Researcher: An arginine stands out on the mostly acidic, helical binding site of our target, a DUF3310 domain-containing protein. The binder is a nanobody, and each chain is numbered sequentially.

Target: MTEEKINHPAHYNQLPHEVIEIVADRDFCSGNVVKYLMRAPYKGNAVDDLKKARWYLIWLLEHNYPIGSRDLYHKEYRMTCENANAISGPGAGEISKAIKLFVSGYGEEALAAIDKAIDEQESEK

Starting nanobody: QVQLQESGGGLVQPGGSLRLSCAASGSISSFFSMGWYRQPPGKQREWVATIVRRGSTMYADSVKGRFAISRDNAKNTVYLQMNDLKPEDTAVYYCNASGRYLGSWGQGTQVTVSS

Predicted complex (target, then binder):
């Protein structure tokens, strides 16, 4: 009997909450920042996902859009922080910080954390 | 393409002070953050301090209370005031800027803390 393994990316299976539950009510750009930050440690090329998150964050900052969780609803803020705390793998420390800074409204600080994560991974090569 | 040039490094005794400068070839107000990294001998580059455009500052634990980052937008310059220097602060110090595009880095300036 042949093993039938479904090649699902495991990037979201390790986190307490599915990313769609967190980002569903966010605007497109803000949701993609969170999505790509949470995906980056679990994809084969974390730097590509970090650069994608960075691009959306730059858009928000350049156009003065609201940064952070609307987390008037506590649940989405809590789920986001729980996922950030559970991140493991390459760049986990800075990625966790970037997510928490972003959802707390510190967009420029989140960008700095993303750039630290990119530098760490590019420097290790 | 903005160019960054560090200066102010040198040889200093433990407990001494240095002030590093990072001069940009263009306006630094267009960057969302600027900061300092260092590469100790035989080690990977490590983050030291960041100042974001709004003025918030962040420091690595190893330098908190001893180092202070600041900037002067009119001079397009970022500074790192380093006090109470220790031998473990010996490194090449690099300035970095983050804006629309990744990765403006300076050439580095050597700081050596030795008796």
């Amino acid at each position: 009997m042949t093993e039938e393994k479904i090649n699902h990316p495991a990037h979201y299976n390790q986190l307490p909450h599915e990313v769609i539950e967190i980002v569903a009510d966010r605007d497109f750009c803000s949701g993609n920042v969170v999505k790509y930050l949470m995906r980056a440690p679990y994809k084969g090329n974390a730097v590509d996902d970090l650069k994608k998150a960075r691009w959306y964050l730059i858009w928000l900052l350049e156009h003065n859009y609201p940064i952070g969780s609307r987390d008037l609803y506590h649940k989405e803020y809590r789920m986001t922080c729980e996922n950030a705390n559970a991140i493991s793998g390459p760049g986990a420390g800075e990625i966790s910080k970037a997510i928490k800074l972003f959802v707390s409204g510190y967009g420029e600080e989140a960008l700095a954390a993303i750039d630290k994560a990119i530098d760490e991974q590019e420097s290790e090569k | 393409q903005v160019q960054l040039q560090e200066s102010g490094g040198g040889l200093v005794q433990p407990g001494g002070s240095l002030r590093l400068s990072c001069a940009a070839s263009g306006s630094i107000s267009s960057f969302f953050s600027m900061g300092w990294y260092r590469q100790p001998p035989g080690k990977q580059r490590e983050w030291v301090a960041t100042i974001v455009r709004r003025g918030s500052t962040m420091y690595a634990d190893s330098v908190k209370g001893r180092f202070a980052i600041s900037r002067d937008n009119a001079k397009n310059t970022v500074y790192l005031q380093m006090n109470d220097l220790k031998p473990e602060d010996t490194a090449v110090y690099y300035c970095n800027a983050s804006g629309r595009y990744l990765g403006s880095w300076g050439q580095g300036t050597q700081v050596t803390v030795s008796s």

How do they meet?

Modeller: Every structure and binding outcome here is computed rather than measured. The target's Arg54 hydrogen-bonds to the backbone of the binder's CDR3. CDR2, which has its own Arg54, faces target Glu108 and Glu109, while Phe32 in CDR1 covers target Ile58, Leu61 and Leu111.

Researcher: What does p.Val52His/p.Arg54Lys/p.Ser98Asn/p.Leu102Gln do?

Modeller: Predicted affinity falls sharply. The mutations alter both CDR2's contacts with the target glutamates and CDR3's with target Asp115 and Ile118. No reliable pose emerges, so the cause is unclear.

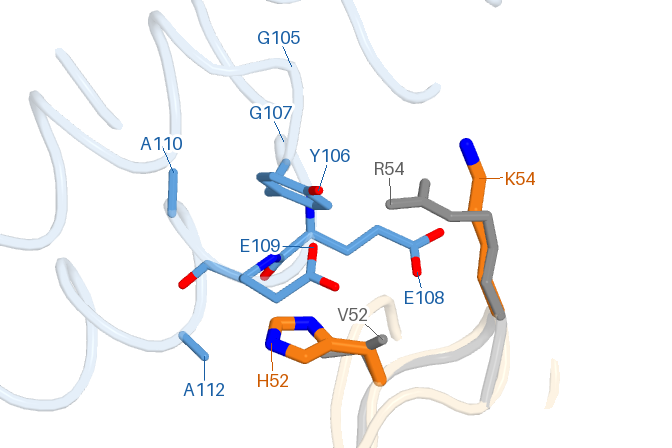
p.Arg54Lys/p.Val52His on the earlier pose near target Glu108 and Glu109, with old side chains gray, new ones orange and target residues blue. Only one of the repeated predictions is pictured each time, with dashes for its possible hydrogen bonds; a bond that most other predictions lack is treated as absent in the text.

Researcher: And p.Ser98Ala/p.Gly99Ser?

Modeller: This is a better predicted binder and becomes the running best. Ala98 gives up a hydrogen bond to target Asp115, while Ser99 keeps the backbone bond to target Arg54. Framework Gln44 gains a bond to target Glu120's backbone, and Phe32 leaves target Glu108. These contacts don't clearly explain the gain.

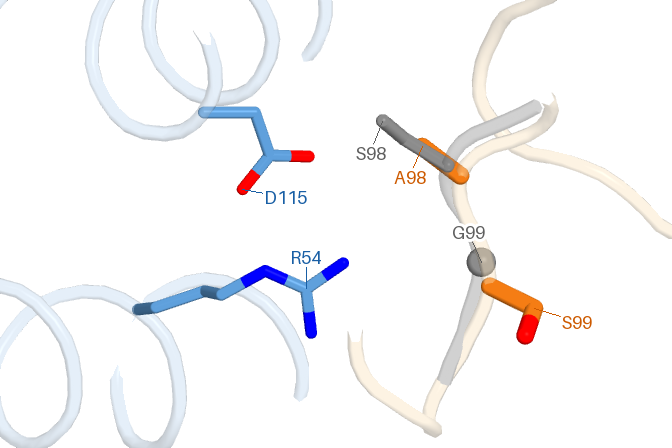
p.Ser98Ala/p.Gly99Ser beside target Arg54 and Asp115.

Researcher: What about p.Val52Ala/p.Ser99Ile?

Modeller: It is predicted to bind far more weakly and cannot be placed with confidence. Alanine may lose valine's packing against target Glu108 and Glu109, or isoleucine may distort the backbone that holds target Arg54.

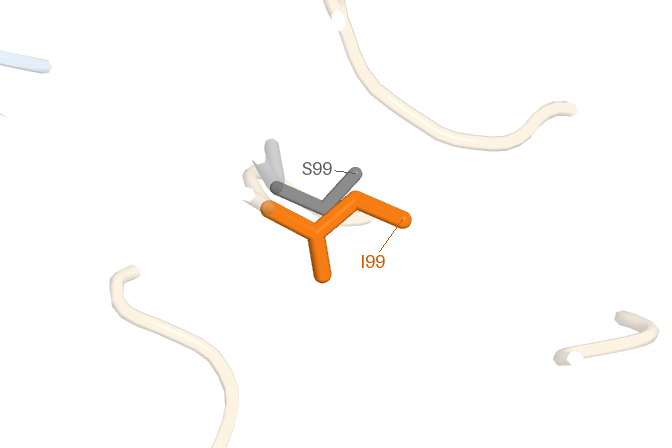
p.Ser99Ile, with no target residue near enough to draw.

Researcher: How does p.Phe32Ile/p.Tyr101Leu fare?

Modeller: Predicted affinity is much lower. Ile32 still covers the target's hydrophobic patch, and binder residue 101 only grazes target Arg54 either way. The contacts leave the loss unexplained, though either aromatic ring might matter.

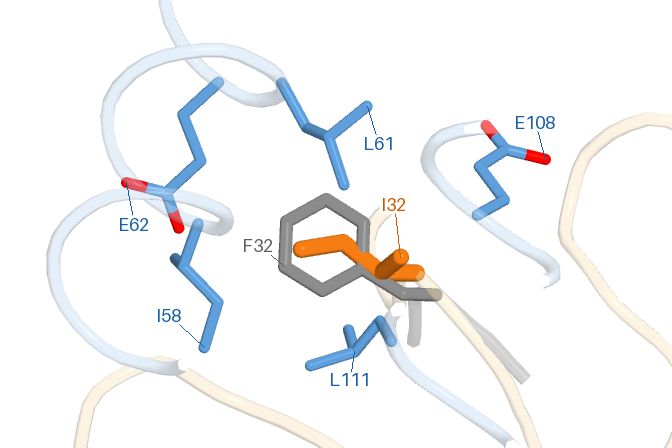
p.Phe32Ile among target Ile58, Leu61 and Leu111.

Researcher: And p.Ser33Gly/p.Leu102Tyr?

Modeller: Predicted affinity rises, and both mutations join the running best. Leu102 lay against target Lys51 and Arg54, whereas Tyr102 spans target Arg54, Asp115 and Ile118 and hydrogen-bonds to Asp119's backbone. A ring with a polar tip plausibly suits this mixed surface. Binder residue 33 makes no lasting contact before or after, but glycine could affect the loop's shape.

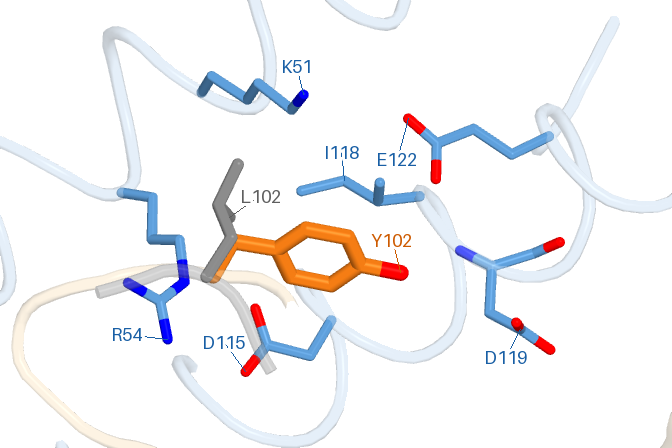
p.Leu102Tyr beside target Arg54, Asp115, Ile118 and Asp119.

Researcher: What happens with p.Thr50Asn/p.Arg54Gln/p.Ser99Asp/p.Tyr102Asn?

Modeller: The variant is a much poorer predicted binder. Asn102 loses the tyrosine's contacts, and Gln54 trades a salt bridge with target Glu109 for a hydrogen bond. Asp99 keeps its backbone bond, although its charge may be unwelcome on an acidic surface.

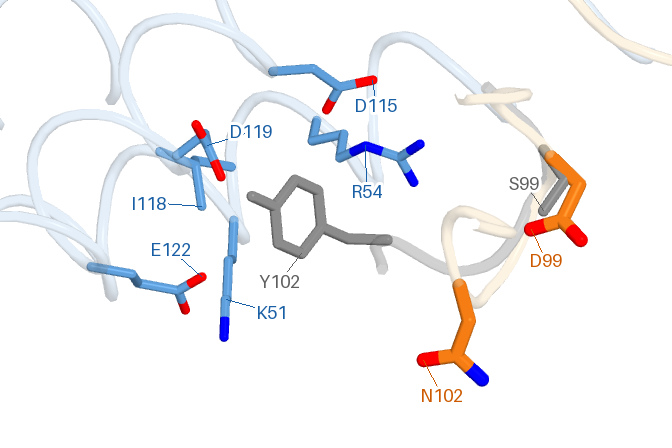
p.Tyr102Asn/p.Ser99Asp with target Arg54, Asp115 and Ile118.

Researcher: And p.Val52Asn/p.Arg53Leu/p.Arg54Lys/p.Ser99Gly?

Modeller: The set is predicted to be very harmful, with no dependable pose. Leucine cannot reproduce binder Arg53's salt bridge to target Glu108, which is one possible cause among several.

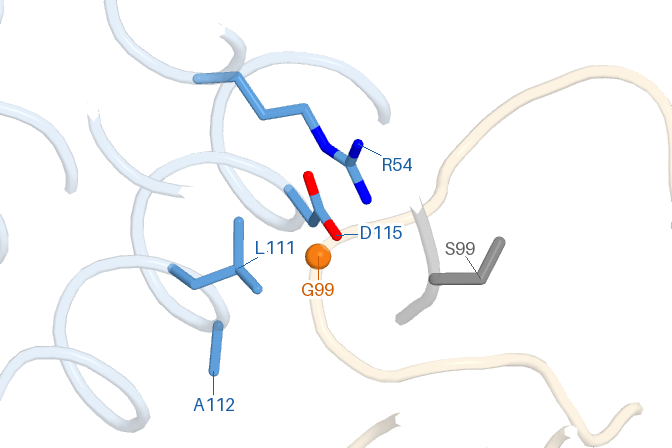
p.Ser99Gly on the earlier pose near target Arg54 and Asp115.

Researcher: What of p.Thr50Trp/p.Val52Asn/p.Ala98Lys/p.Arg100His?

Modeller: Predicted affinity falls steeply, and the placement is uncertain. Lysine may crowd the spot where Ala98 meets target Leu111, and the mostly neutral histidine would probably lose Arg100's salt bridge to target Glu62.

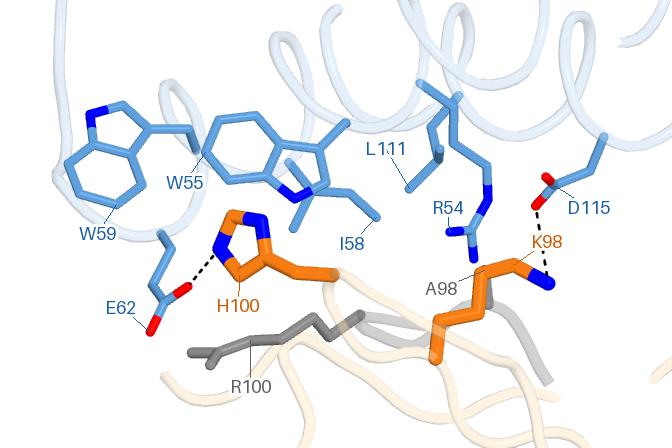
p.Arg100His/p.Ala98Lys with target Arg54, Glu62 and Leu111.

Researcher: How about p.Val52Thr/p.Ala98Ser/p.Ser99Gly/p.Tyr102Pro?

Modeller: It is predicted to bind more weakly. Ser98 regains the hydrogen bond to target Asp115, and Thr52 and Gly99 preserve their positions' contacts. Pro102, however, touches only target Arg54, so losing the tyrosine's reach may outweigh the recovered bond.

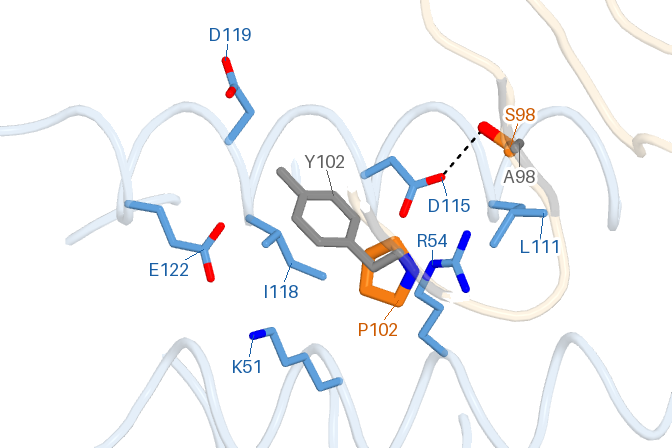
p.Tyr102Pro/p.Ala98Ser with target Arg54, Leu111 and Asp115.

Researcher: And p.Met58Lys/p.Tyr102Arg?

Modeller: Predicted affinity is far lower. Arg102 forms salt bridges with target Asp119 and Glu122, but the binder shifts. Framework Tyr37 and Arg45 lose target Asp119, and Lys58 gives up methionine's packing against target Glu109. Added positive charge seems able to displace existing pairings, even on an acidic target.

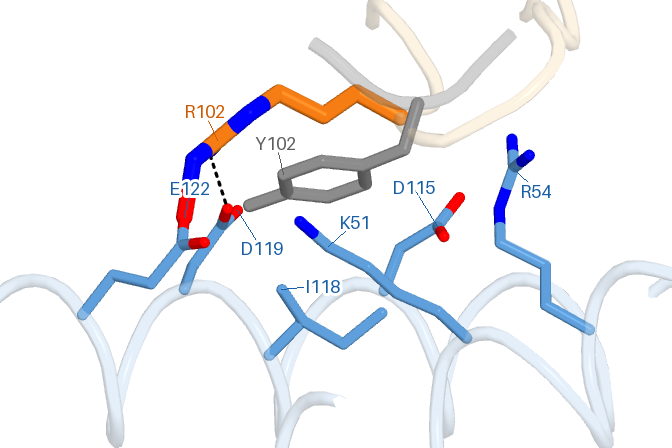
p.Tyr102Arg with target Asp119 and Glu122.

Researcher: What does p.Arg54Ser/p.Ser99Gly do?

Modeller: The pair is predicted to be harmless but no real help, so the running best stays. Ser54 loses the salt bridge to target Glu109 but bonds to Glu108 through both backbone and side chain, perhaps compensating. Gly99 retains the backbone bond to target Arg54.

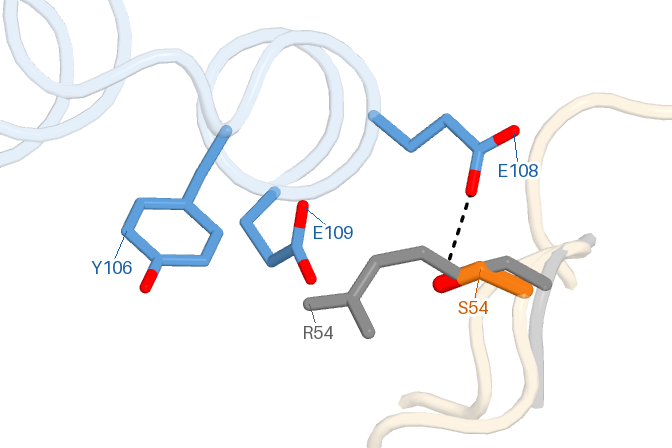
p.Arg54Ser beside target Tyr106, Glu108 and Glu109.

Researcher: And p.Arg53Ile/p.Tyr102Thr?

Modeller: That makes a far poorer predicted binder, without a trustworthy pose. Isoleucine cannot form a salt bridge with target Glu108, and threonine is probably too short to replace the tyrosine. Either could be responsible.

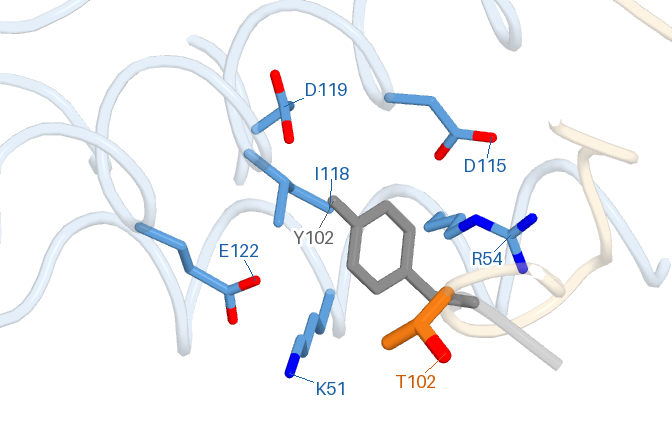
p.Tyr102Thr on the earlier pose near target Asp115, Ile118 and Asp119.

Researcher: What about p.Phe32Ser/p.Thr50Gly/p.Arg54Lys/p.Arg100Met?

Modeller: Predicted affinity falls heavily, and no convincing complex emerges. Serine would presumably leave the target's hydrophobic patch uncovered, while methionine lacks the charge that paired Arg100 with target Glu62.

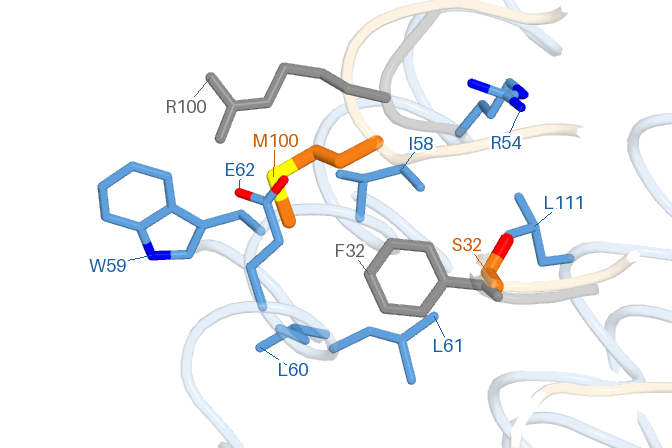
p.Phe32Ser/p.Arg100Met on the earlier pose near target Ile58, Leu61 and Glu62.

Researcher: And p.Val52Thr/p.Ser56Ile/p.Ser99Asn/p.Tyr102Phe?

Modeller: This variant is predicted to bind much more weakly. Phe102 keeps the ring's packing but, lacking a hydroxyl, loses the bond to target Asp119. Binder Arg100 also loses its backbone bond to target Arg54. Both losses may matter, but four simultaneous mutations cannot establish the hydroxyl's worth.

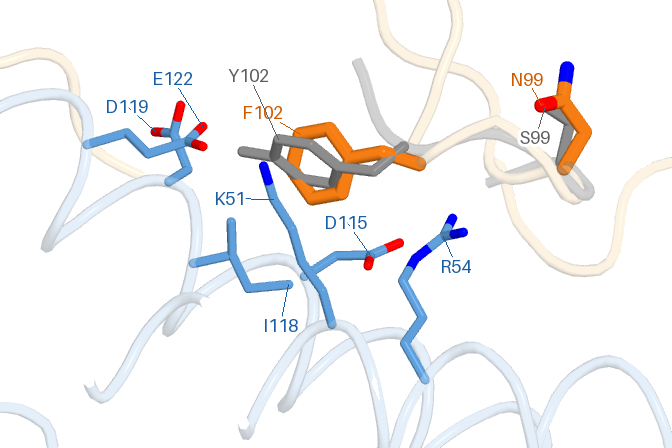
p.Tyr102Phe/p.Ser99Asn with target Arg54, Ile118 and Asp119.

Researcher: How does p.Phe31Ile/p.Arg54Ser/p.Ala98Asn/p.Ser99Gly fare?

Modeller: It is predicted to bind more tightly and becomes the running best. Asn98 keeps alanine's contact with target Leu111, adds Ala112 and hydrogen-bonds to Asp115, although binder Arg53 loses its backbone bond to target Glu108. The mutations at 54 and 99 were neutral together, and binder residue 31 makes no stable contact. Asn98 is therefore the likeliest contributor, though no variant isolates it.

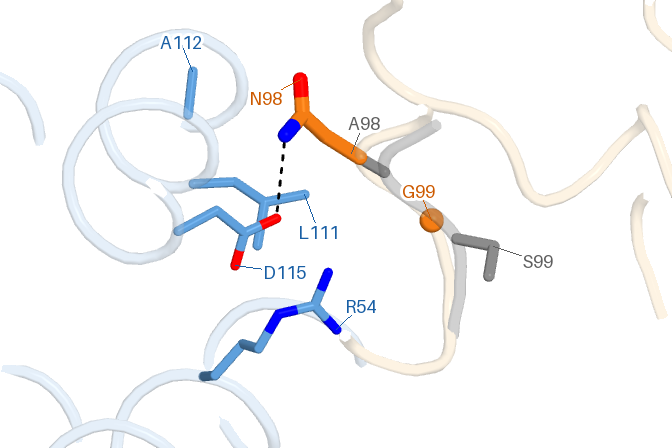
p.Ala98Asn/p.Ser99Gly beside target Arg54, Leu111, Ala112 and Asp115.

Researcher: And p.Val52Thr/p.Ser56Gly/p.Asn98Ser/p.Tyr102Leu?

Modeller: Predicted affinity is lower. Thr52 adds a hydrogen bond to target Glu108, but Gly56 loses one to target Glu109, and Ser98 no longer reaches target Ala112. Leu102 touches only target Lys51 and Arg54, and binder Arg100 loses its backbone bond. Together, these losses probably outweigh the new bond.

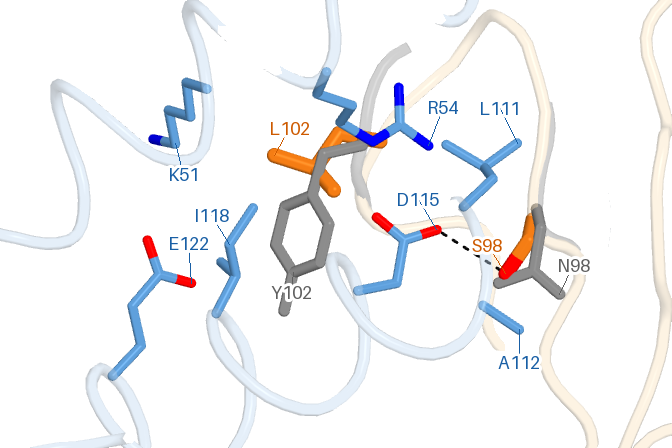
p.Tyr102Leu/p.Asn98Ser with target Lys51, Arg54, Ala112 and Asp115.

Researcher: Which design comes out best overall?

Modeller: The one carrying p.Phe31Ile/p.Ser33Gly/p.Arg54Ser/p.Ser98Asn/p.Leu102Tyr relative to the start, with position 99 back at glycine. Its predicted affinity is far higher than the starting nanobody's, and its interface is modelled with confidence.

Final nanobody: QVQLQESGGGLVQPGGSLRLSCAASGSISSIFGMGWYRQPPGKQREWVATIVRSGSTMYADSVKGRFAISRDNAKNTVYLQMNDLKPEDTAVYYCNANGRYYGSWGQGTQVTVSS

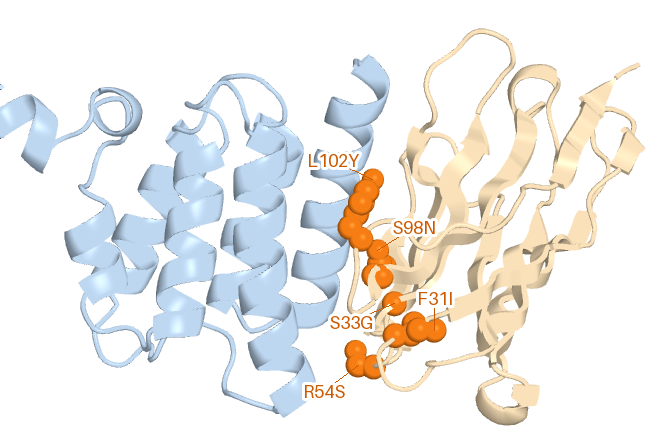
The final complex, with the target pale blue, the binder pale orange and side chains that differ from the start as orange spheres.

Researcher: So what does this target want from a binder?

Modeller: In CDR3, the predictions favor tyrosine at 102 and asparagine at 98, each combining packing with a hydrogen bond. They favor glycine or serine at 99, whose backbone holds target Arg54, and arginine at 100 opposite target Glu62.

Elsewhere they favor aromatic Phe32 on the hydrophobic patch, and compact Val52, charged Arg53 and polar Ser56 against target Glu108 and Glu109. Binder position 54 accepts serine or arginine. Framework Tyr37, Arg45 and Trp105 complete the interface around target Asp119.

The predictions argue against larger residues at 99, added positive charges that shift the pose, and replacing binder Phe32, Val52, Arg53, Arg100 or Tyr102. Because every variant combines mutations, each of these preferences remains an inference.